# A minibinder for a bacterial HicB-like antitoxin

The target is a bacterial protein containing a HicB-like antitoxin domain.

Target sequence: MKRQYLVRIDKDVDSDWGASVPDLPGCVATGKTIDVALRRIESAIELHLRGLREDGIRVPPPRQRAVRPHRTPKQVRFYATVEVAA

Starting binder sequence: MESEEERSERINRIMERLAEEVEERLERLKAEGKLNKEAIEAIMEEAKKELEEAGLSPQMVRVILGLLLSIAYEIYPNEEDAEEIYRKFVRNN

Computed backbone of the complex, before any changes:
Amino acid sequence: MKRQYLVRIDKDVDSDWGASVPDLPGCVATGKTIDVALRRIESAIELHLRGLREDGIRVPPPRQRAVRPHRTPKQVRFYATVEVAA
Amino acid sequence: MESEEERSERINRIMERLAEEVEERLERLKAEGKLNKEAIEAIMEEAKKELEEAGLSPQMVRVILGLLLSIAYEIYPNEEDAEEIYRKFVRNN
Repeated sequence: MKRQYLVRIDKDVDSDWGASVPDLPGCVATGKTIDVALRRIESAIELHLRGLREDGIRVPPPRQRAVRPHRTPKQVRFYATVEVAA
Repeated sequence: MESEEERSERINRIMERLAEEVEERLERLKAEGKLNKEAIEAIMEEAKKELEEAGLSPQMVRVILGLLLSIAYEIYPNEEDAEEIYRKFVRNN
């Protein structure tokens, strides 16, 4: 069974890539490259969901709205949908 | 032998090259009065094919297309078109 989560991806000129999941507070990852950040956020989502299930906590439903990207000379922020096994 | 770190850096270079090329093409089209939804979709489709041919996973392709859409939105800030393009190229189905 697969679930799709909206993932916020961002970077400043002097930082690593960041990834976070608005529907899962505290589910974050970073990486030197976007590929590393993506792999880590996928793993972080899976671990987060497993923890909720093991604690008997209901998994919040994924948000399905598109969110406007933001880009300036100093930073970028955009969104993508990441599919994980639930 | 290429390590996972070297492979990830190669993917990052591909992404950065595409981002630069797409931004330049979009700016040129805007300056020529030819920038519209259809032009952006054509650029996204070409980028998608190039990323797939480079062997990137479907999810990585969609993520990089999300970055390209952010570039396009800055240059062509049309919300309705951006949502439709997101659904077609970034969201999966």

None of these binders has been made or tested, so every structure and binding outcome here is computed rather than measured.

## Step 1: S8N + R91Q

The binder's S8, in helix 1, hydrogen-bonds to target D35, and its loop residue R91 to target Q64. Does S8N + R91Q leave predicted binding better or worse than at the start?

Result: Worse, so neither mutation is kept. Q91 preserves its hydrogen bond, while N8 gives up target D35 and rests against T33. That casts suspicion on position 8, though the pair cannot prove it.

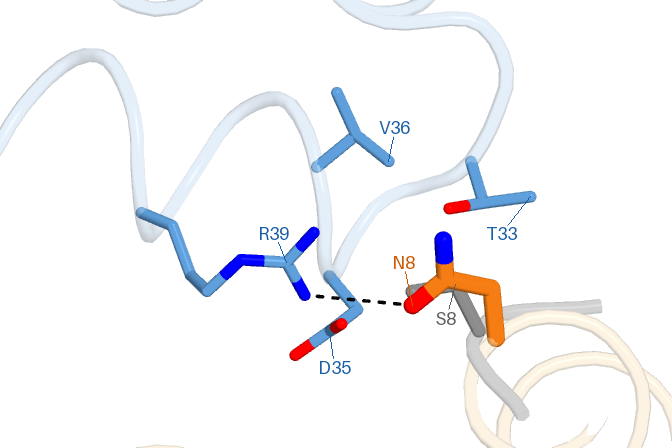
S8N near target T33, D35, V36 and R39, with the old side chain gray, the new one orange and target residues blue. Here and below, any dashes link polar atoms that lie close in one sampled model; a bond that most other predictions lack is treated as absent in the text.

## Step 2: A31E

The binder's A31, further along helix 1, has no lasting contact with the target. Could A31E weaken the interaction?

Result: Unlikely; predicted binding stays similar, and we keep alanine. Glutamate makes no steady contact either, probably because this position lies outside the interface.

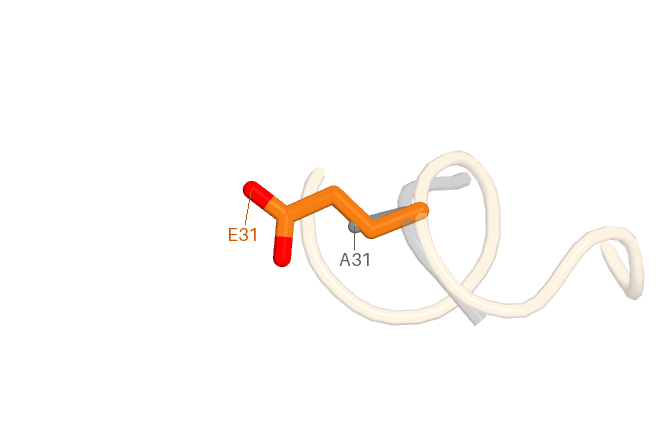
A31E, with no target residue near enough to draw.

## Step 3: S8Q

Return to binder S8 and its hydrogen bond to target D35. Would S8Q count as an affinity-maturing mutation?

Result: No, predicted affinity erodes sharply, and serine stays. The binder can no longer be placed reliably on the target. Both amides tried here are larger than serine, which suggests that the site suits a short hydrogen-bonding group.

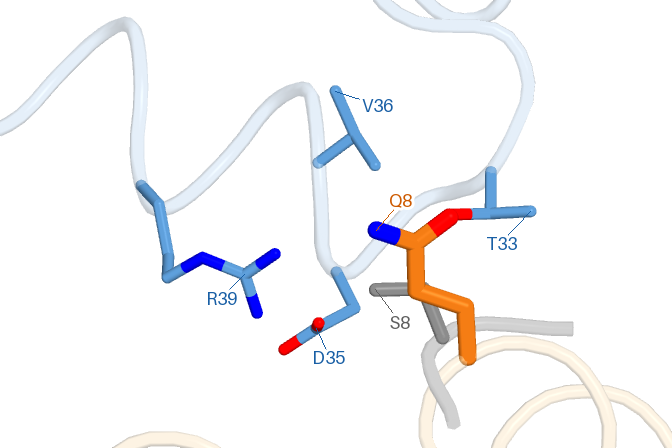
S8Q beside target T33, D35, V36 and R39.

## Step 4: N12F + Y73E

On the binder, N12 in helix 1 grazes target W17, T33 and I34, while Y73 in helix 3 lies against target P69. What binding outcome should we expect from N12F + Y73E?

Result: Probably much diminished binding, so both are dropped. No dependable bound arrangement emerges, leaving us unable to separate the added bulk at 12 from the added charge at 73.

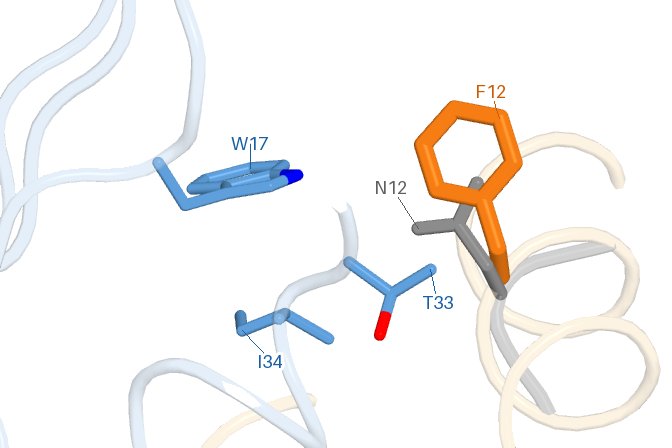
N12F near target W17, T33 and I34, with the variant overlaid on the earlier design's pose.

## Step 5: L67I

The binder's L67, in helix 3, sits against target F78. In the model, does L67I tighten or loosen the complex?

Result: It loosens the modelled complex greatly, leaving the binder's placement uncertain, and leucine stays. Isoleucine is equally large but branches nearer the backbone, so the likely problem is shape.

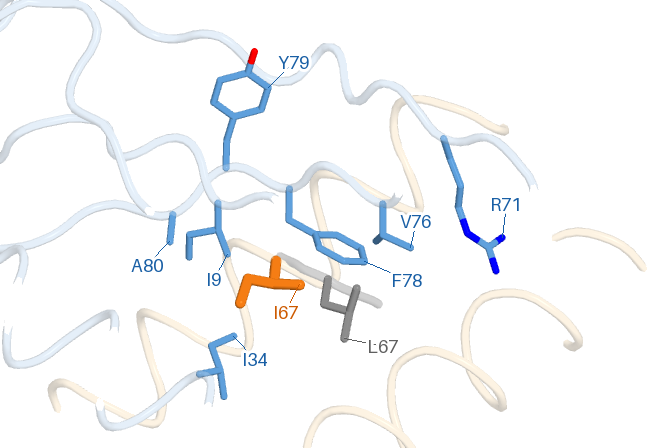
L67I among target I9, I34, V76 and F78.

## Step 6: R62E + Y86F

Binder R62, in helix 3, brushes target T81. Binder Y86, in helix 4, leans on target A80 and hydrogen-bonds to the side chain and backbone of T81. Is predicted binding better or worse with R62E + Y86F?

Result: Worse, and the pair is set aside. Lacking a hydroxyl, F86 loses those bonds and meets target A66 and Y79 instead. Binder R91 gains a backbone hydrogen bond to target T81, but binder Q59 loses its bond to target E42. Either mutation could be responsible.

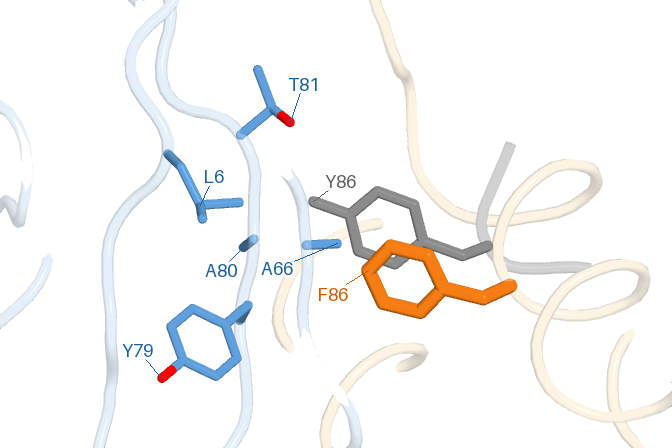
Y86F with target L6, A66, Y79, A80 and T81.

## Step 7: M60G

The binder's M60, in helix 3, nestles against target I34, D35 and L38. Could M60G weaken the interaction?

Result: Yes, it is predicted to weaken it severely, with no convincing bound position, so we reject it. Glycine removes the side chain and makes helices more flexible, and both effects may contribute.

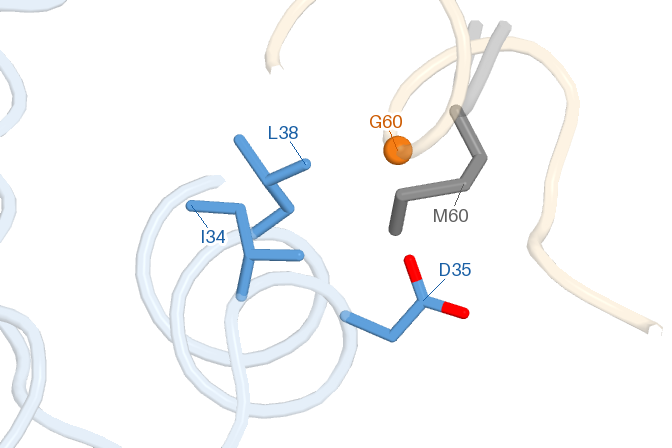
M60G facing target I34, D35 and L38.

## Step 8: Q59Y

Binder Q59, in helix 3, touches target L38 and V82 and hydrogen-bonds to E42 and the backbone of E83. Would Q59Y mature affinity?

Result: No, computed affinity falls steeply, and the mutation is discarded. The model finds no trustworthy complex. A bulky ring probably cannot reproduce the amide's hydrogen bonds in this space.

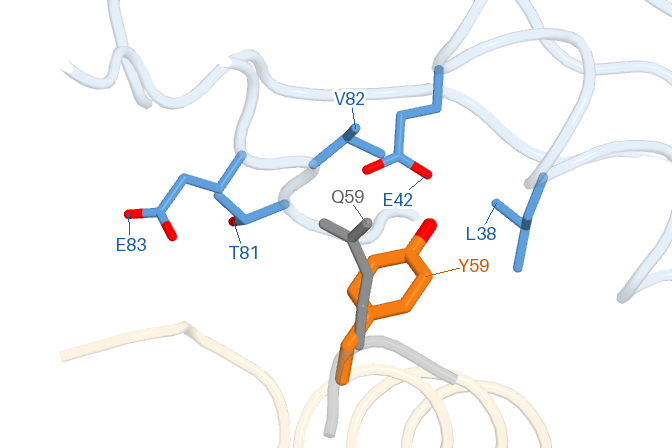
Q59Y near target L38, E42, V82 and E83.

## Step 9: V63Y

One helical turn along, binder V63 meets the hydrophobic target residues I34, L38 and F78. What is the expected outcome of V63Y?

Result: Probably far weaker binding, so valine stays. The binder has no well-defined placement, plausibly because tyrosine overfills a space that valine fits.

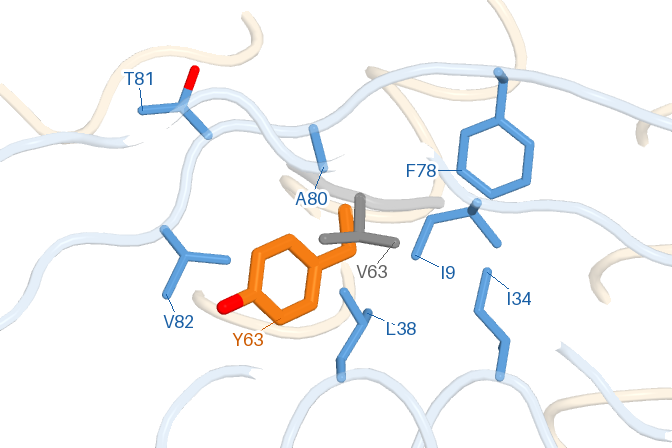
V63Y among target I34, L38, F78 and A80.

## Step 10: M60Q + E83D

Binder M60 contacts target I34, D35 and L38, while the binder's own E83, in helix 4, skims target A66. Does M60Q + E83D tighten or loosen the modelled complex?

Result: Neither; it is about unchanged, and we adopt neither mutation. Q60 hydrogen-bonds to target D35, and D83 grazes target V67. Contacts elsewhere come and go, with binder E23 losing its salt bridge to target R71. The new hydrogen bond may help offset the lost packing.

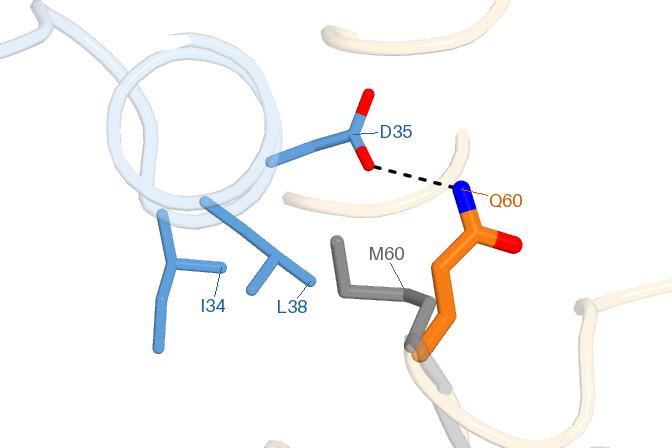
M60Q beside target I34, D35 and L38.

## Step 11: Y73A

Recall that binder Y73 lies against target P69. Does Y73A leave predicted binding better or worse than in the best design so far?

Result: Neither; it looks about equal, so tyrosine remains. Alanine hardly reaches P69, and the salt bridge from binder E23 to target R71 disappears. Both contacts therefore seem dispensable.

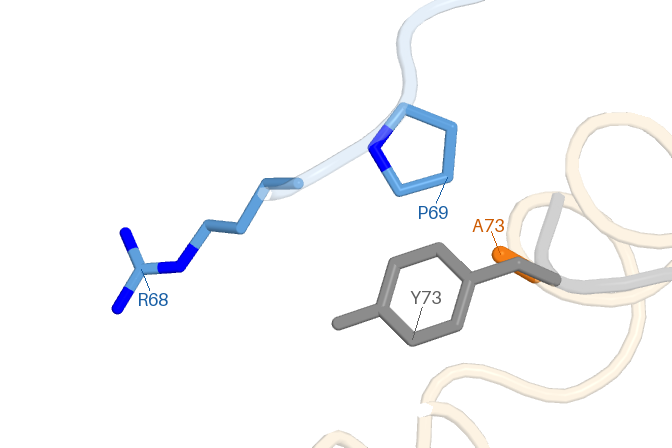
Y73A next to target R68 and P69.

## Step 12: G66V

The binder's G66, in helix 3, makes only glancing contact with target F78 and Y79. Could G66V weaken the interaction?

Result: Yes, the predicted loss is large, and glycine stays. Valine gains packing with target F78 and A80, but binder V63 leaves target I34, and binder Y86 loses its hydrogen bonds to target T81. The added bulk probably wedges the surfaces apart.

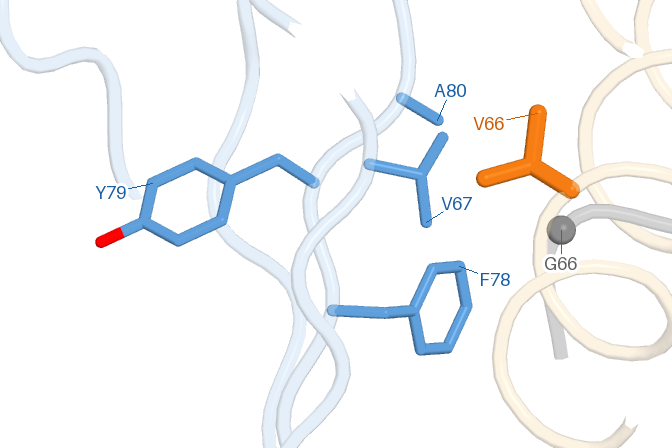
G66V opposite target V67, F78, Y79 and A80.

## Step 13: Y86D

Binder Y86 rests on target A80 and hydrogen-bonds to T81. Would Y86D be an affinity-maturing mutation?

Result: No, it erodes predicted affinity and is dropped. D86 trades those contacts for a salt bridge with target R65, while target A80 loses binder V90 and gains binder V63. The new charge pair apparently does not repay the rearrangement.

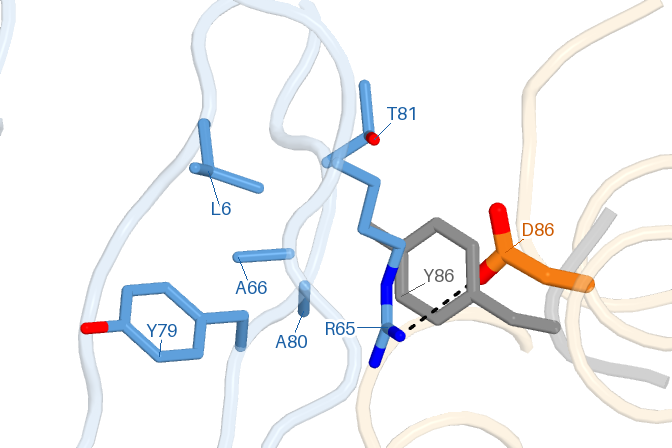
Y86D with target R65, A80 and T81.

## Step 14: E74S

The binder's E74, in helix 3, lies against target R71. What should we expect E74S to do to binding?

Result: Probably improve it, and this variant becomes the best design so far. Serine scarcely touches R71, while binder Y73 gains a hydrogen bond to target R68. Glutamate makes no salt bridge here despite the opposite charges, so trimming it may cost little and let its neighbour settle.

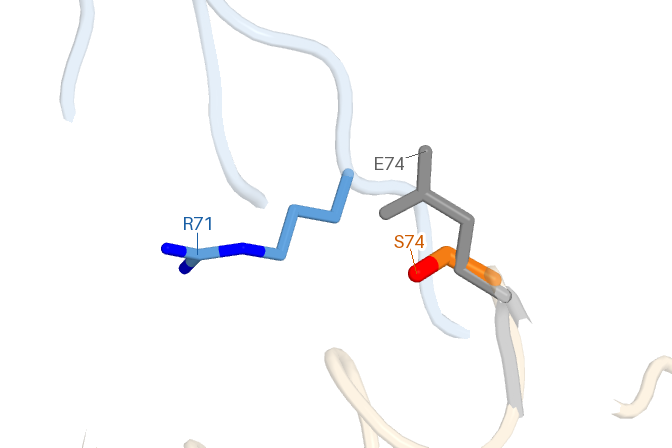
E74S beside target R71.

## Step 15: M60L

With E74S in place, binder M60 still meets target I34, D35 and L38. In the model, does M60L tighten or loosen the complex?

Result: It tightens the modelled complex, and M60L is carried forward. Leucine keeps target D35 and L38 but not I34, and binder S8 loses its packing against D35. These contacts do not explain the gain; perhaps the less flexible leucine is cheaper to hold in place.

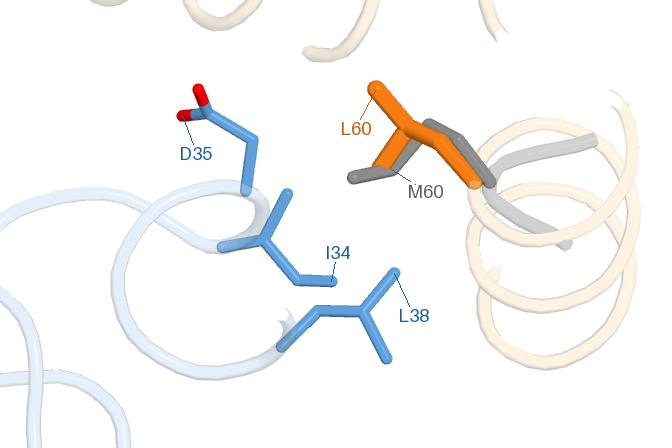
M60L near target I34, D35 and L38.

## Step 16: L67R + N92S

Binder L67 now touches target W17 and F78, and the backbone of binder loop residue N92 hydrogen-bonds to target Q4. Is predicted binding better or worse after L67R + N92S?

Result: Worse, so both are rejected. R67 retains the aromatic contacts and adds target V76, while S92 loses the bond to Q4. Binder N12 and V63 also slip from target T33 and I9, respectively, despite gains elsewhere. A charge in hydrophobic surroundings may be costly, but so may the lost bond.

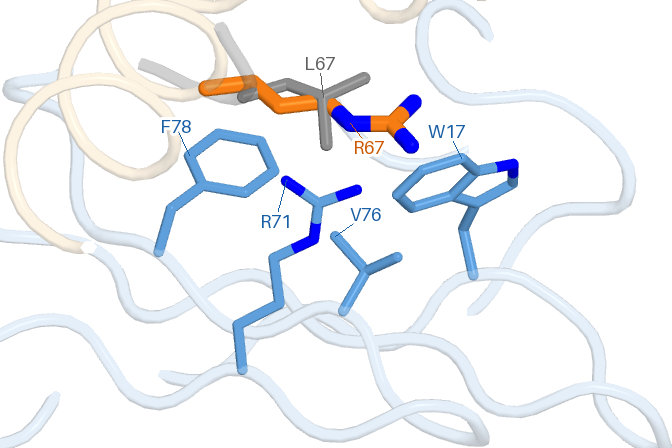
L67R among target W17, R71, V76 and F78.

## Step 17: I11E + E23D

In the binder's helix 1, I11 rests against target D35, and E23 now only brushes target R71. Could I11E + E23D weaken the interaction?

Result: Yes, it is expected to weaken it greatly, and neither is kept. E11 brings a negative charge close to target D35, binder S8 loses its hydrogen bond there, and binder M15 leaves target W17. D23 remains marginal. Repulsion is the likeliest cause, though I11E is not tried alone.

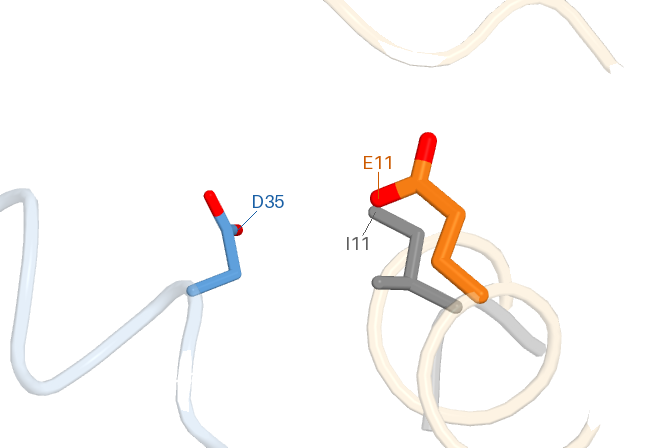
I11E next to target D35.

## Step 18: Q59N + Y86Q

Binder Q59 still contacts target L38 and V82 and bonds to E42 and the E83 backbone. Binder Y86 now lies on target V67 and hydrogen-bonds to T81. Would Q59N + Y86Q mature affinity?

Result: Yes, predicted affinity improves, and both join the best design so far. N59 preserves glutamine's contacts and adds packing against target E83, while Q86 only grazes the target. Binder R62 and the backbone of binder V90 now hydrogen-bond to the target's T81 backbone, and binder R91 meets target L6, although contacts with target I9 and Q4 are lost. The smaller side chains may together allow a closer approach to this strand.

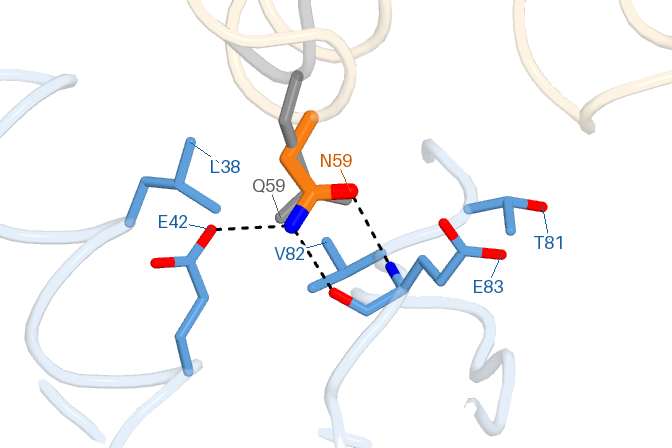
Q59N with target L38, E42, T81, V82 and E83.

## Step 19: N59Y

Binder N59 sits against target L38, V82 and E83, hydrogen-bonding to E42 and the E83 backbone. What is the expected outcome of N59Y?

Result: Probably greatly diminished binding, so asparagine stays. As with Q59Y, the binder cannot be positioned with confidence, again suggesting that this site suits an amide better than a large ring.

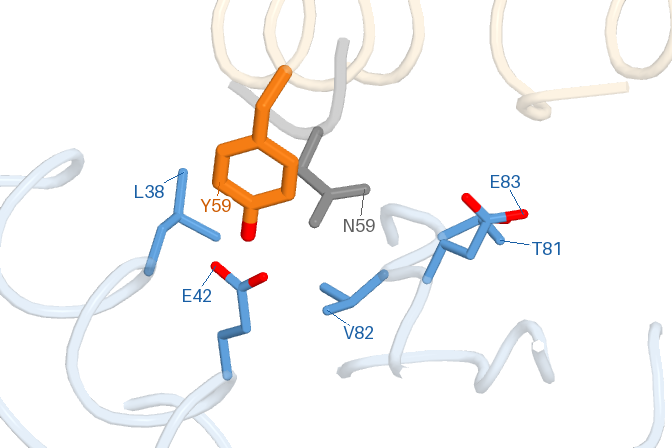
N59Y facing target L38, E42, V82 and E83.

## What this target wants

The overall best design comes from step 18 and carries Q59N + M60L + E74S + Y86Q. It is predicted to bind far better than the start, with a confidently modelled interface.

Final binder sequence: MESEEERSERINRIMERLAEEVEERLERLKAEGKLNKEAIEAIMEEAKKELEEAGLSPNLVRVILGLLLSIAYSIYPNEEDAEEIQRKFVRNN

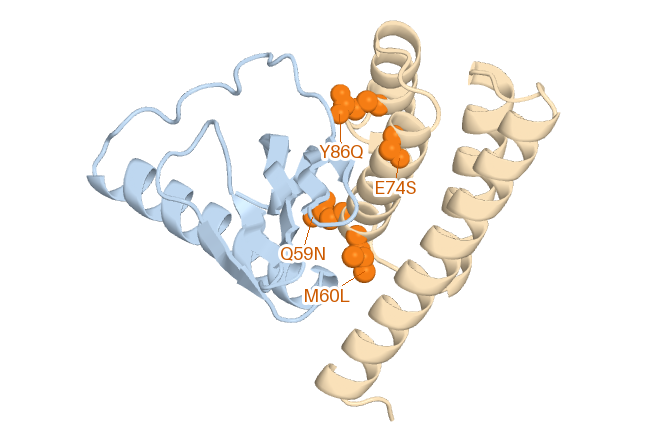
The final complex, with the target pale blue, the binder pale orange and side chains that differ from the start as orange spheres.

The predictions favor a closely fitted hydrophobic face on binder helix 3: L60 against target L38, V63 against target I34, L38 and F78, and L67 against target F78, with glycine leaving room at 66. Beside this face, they favor an amide at binder position 59 that bonds to target E42 and the E83 backbone.

On helix 1, the favored design has a small polar S8, finally bonded to target T33, an uncharged I11 beside target D35, and M15 against target W17 and I34. Binder R62, V90 and R91 hydrogen-bond to target T81, and binder E4, R7 and E79 form salt bridges with target R39, D35 and R68, respectively. Serine is preferred to glutamate at binder position 74, while glutamine at 86 is supported only alongside N59.

In the binder, the predictions favor avoiding tyrosine at 59 or 63, extra bulk at 8 or 66, glycine at 60, isoleucine at 67 and aspartate at 86. Less certainly, because the evidence comes from paired mutations, they also argue against a negative charge at 11 and a positive one at 67.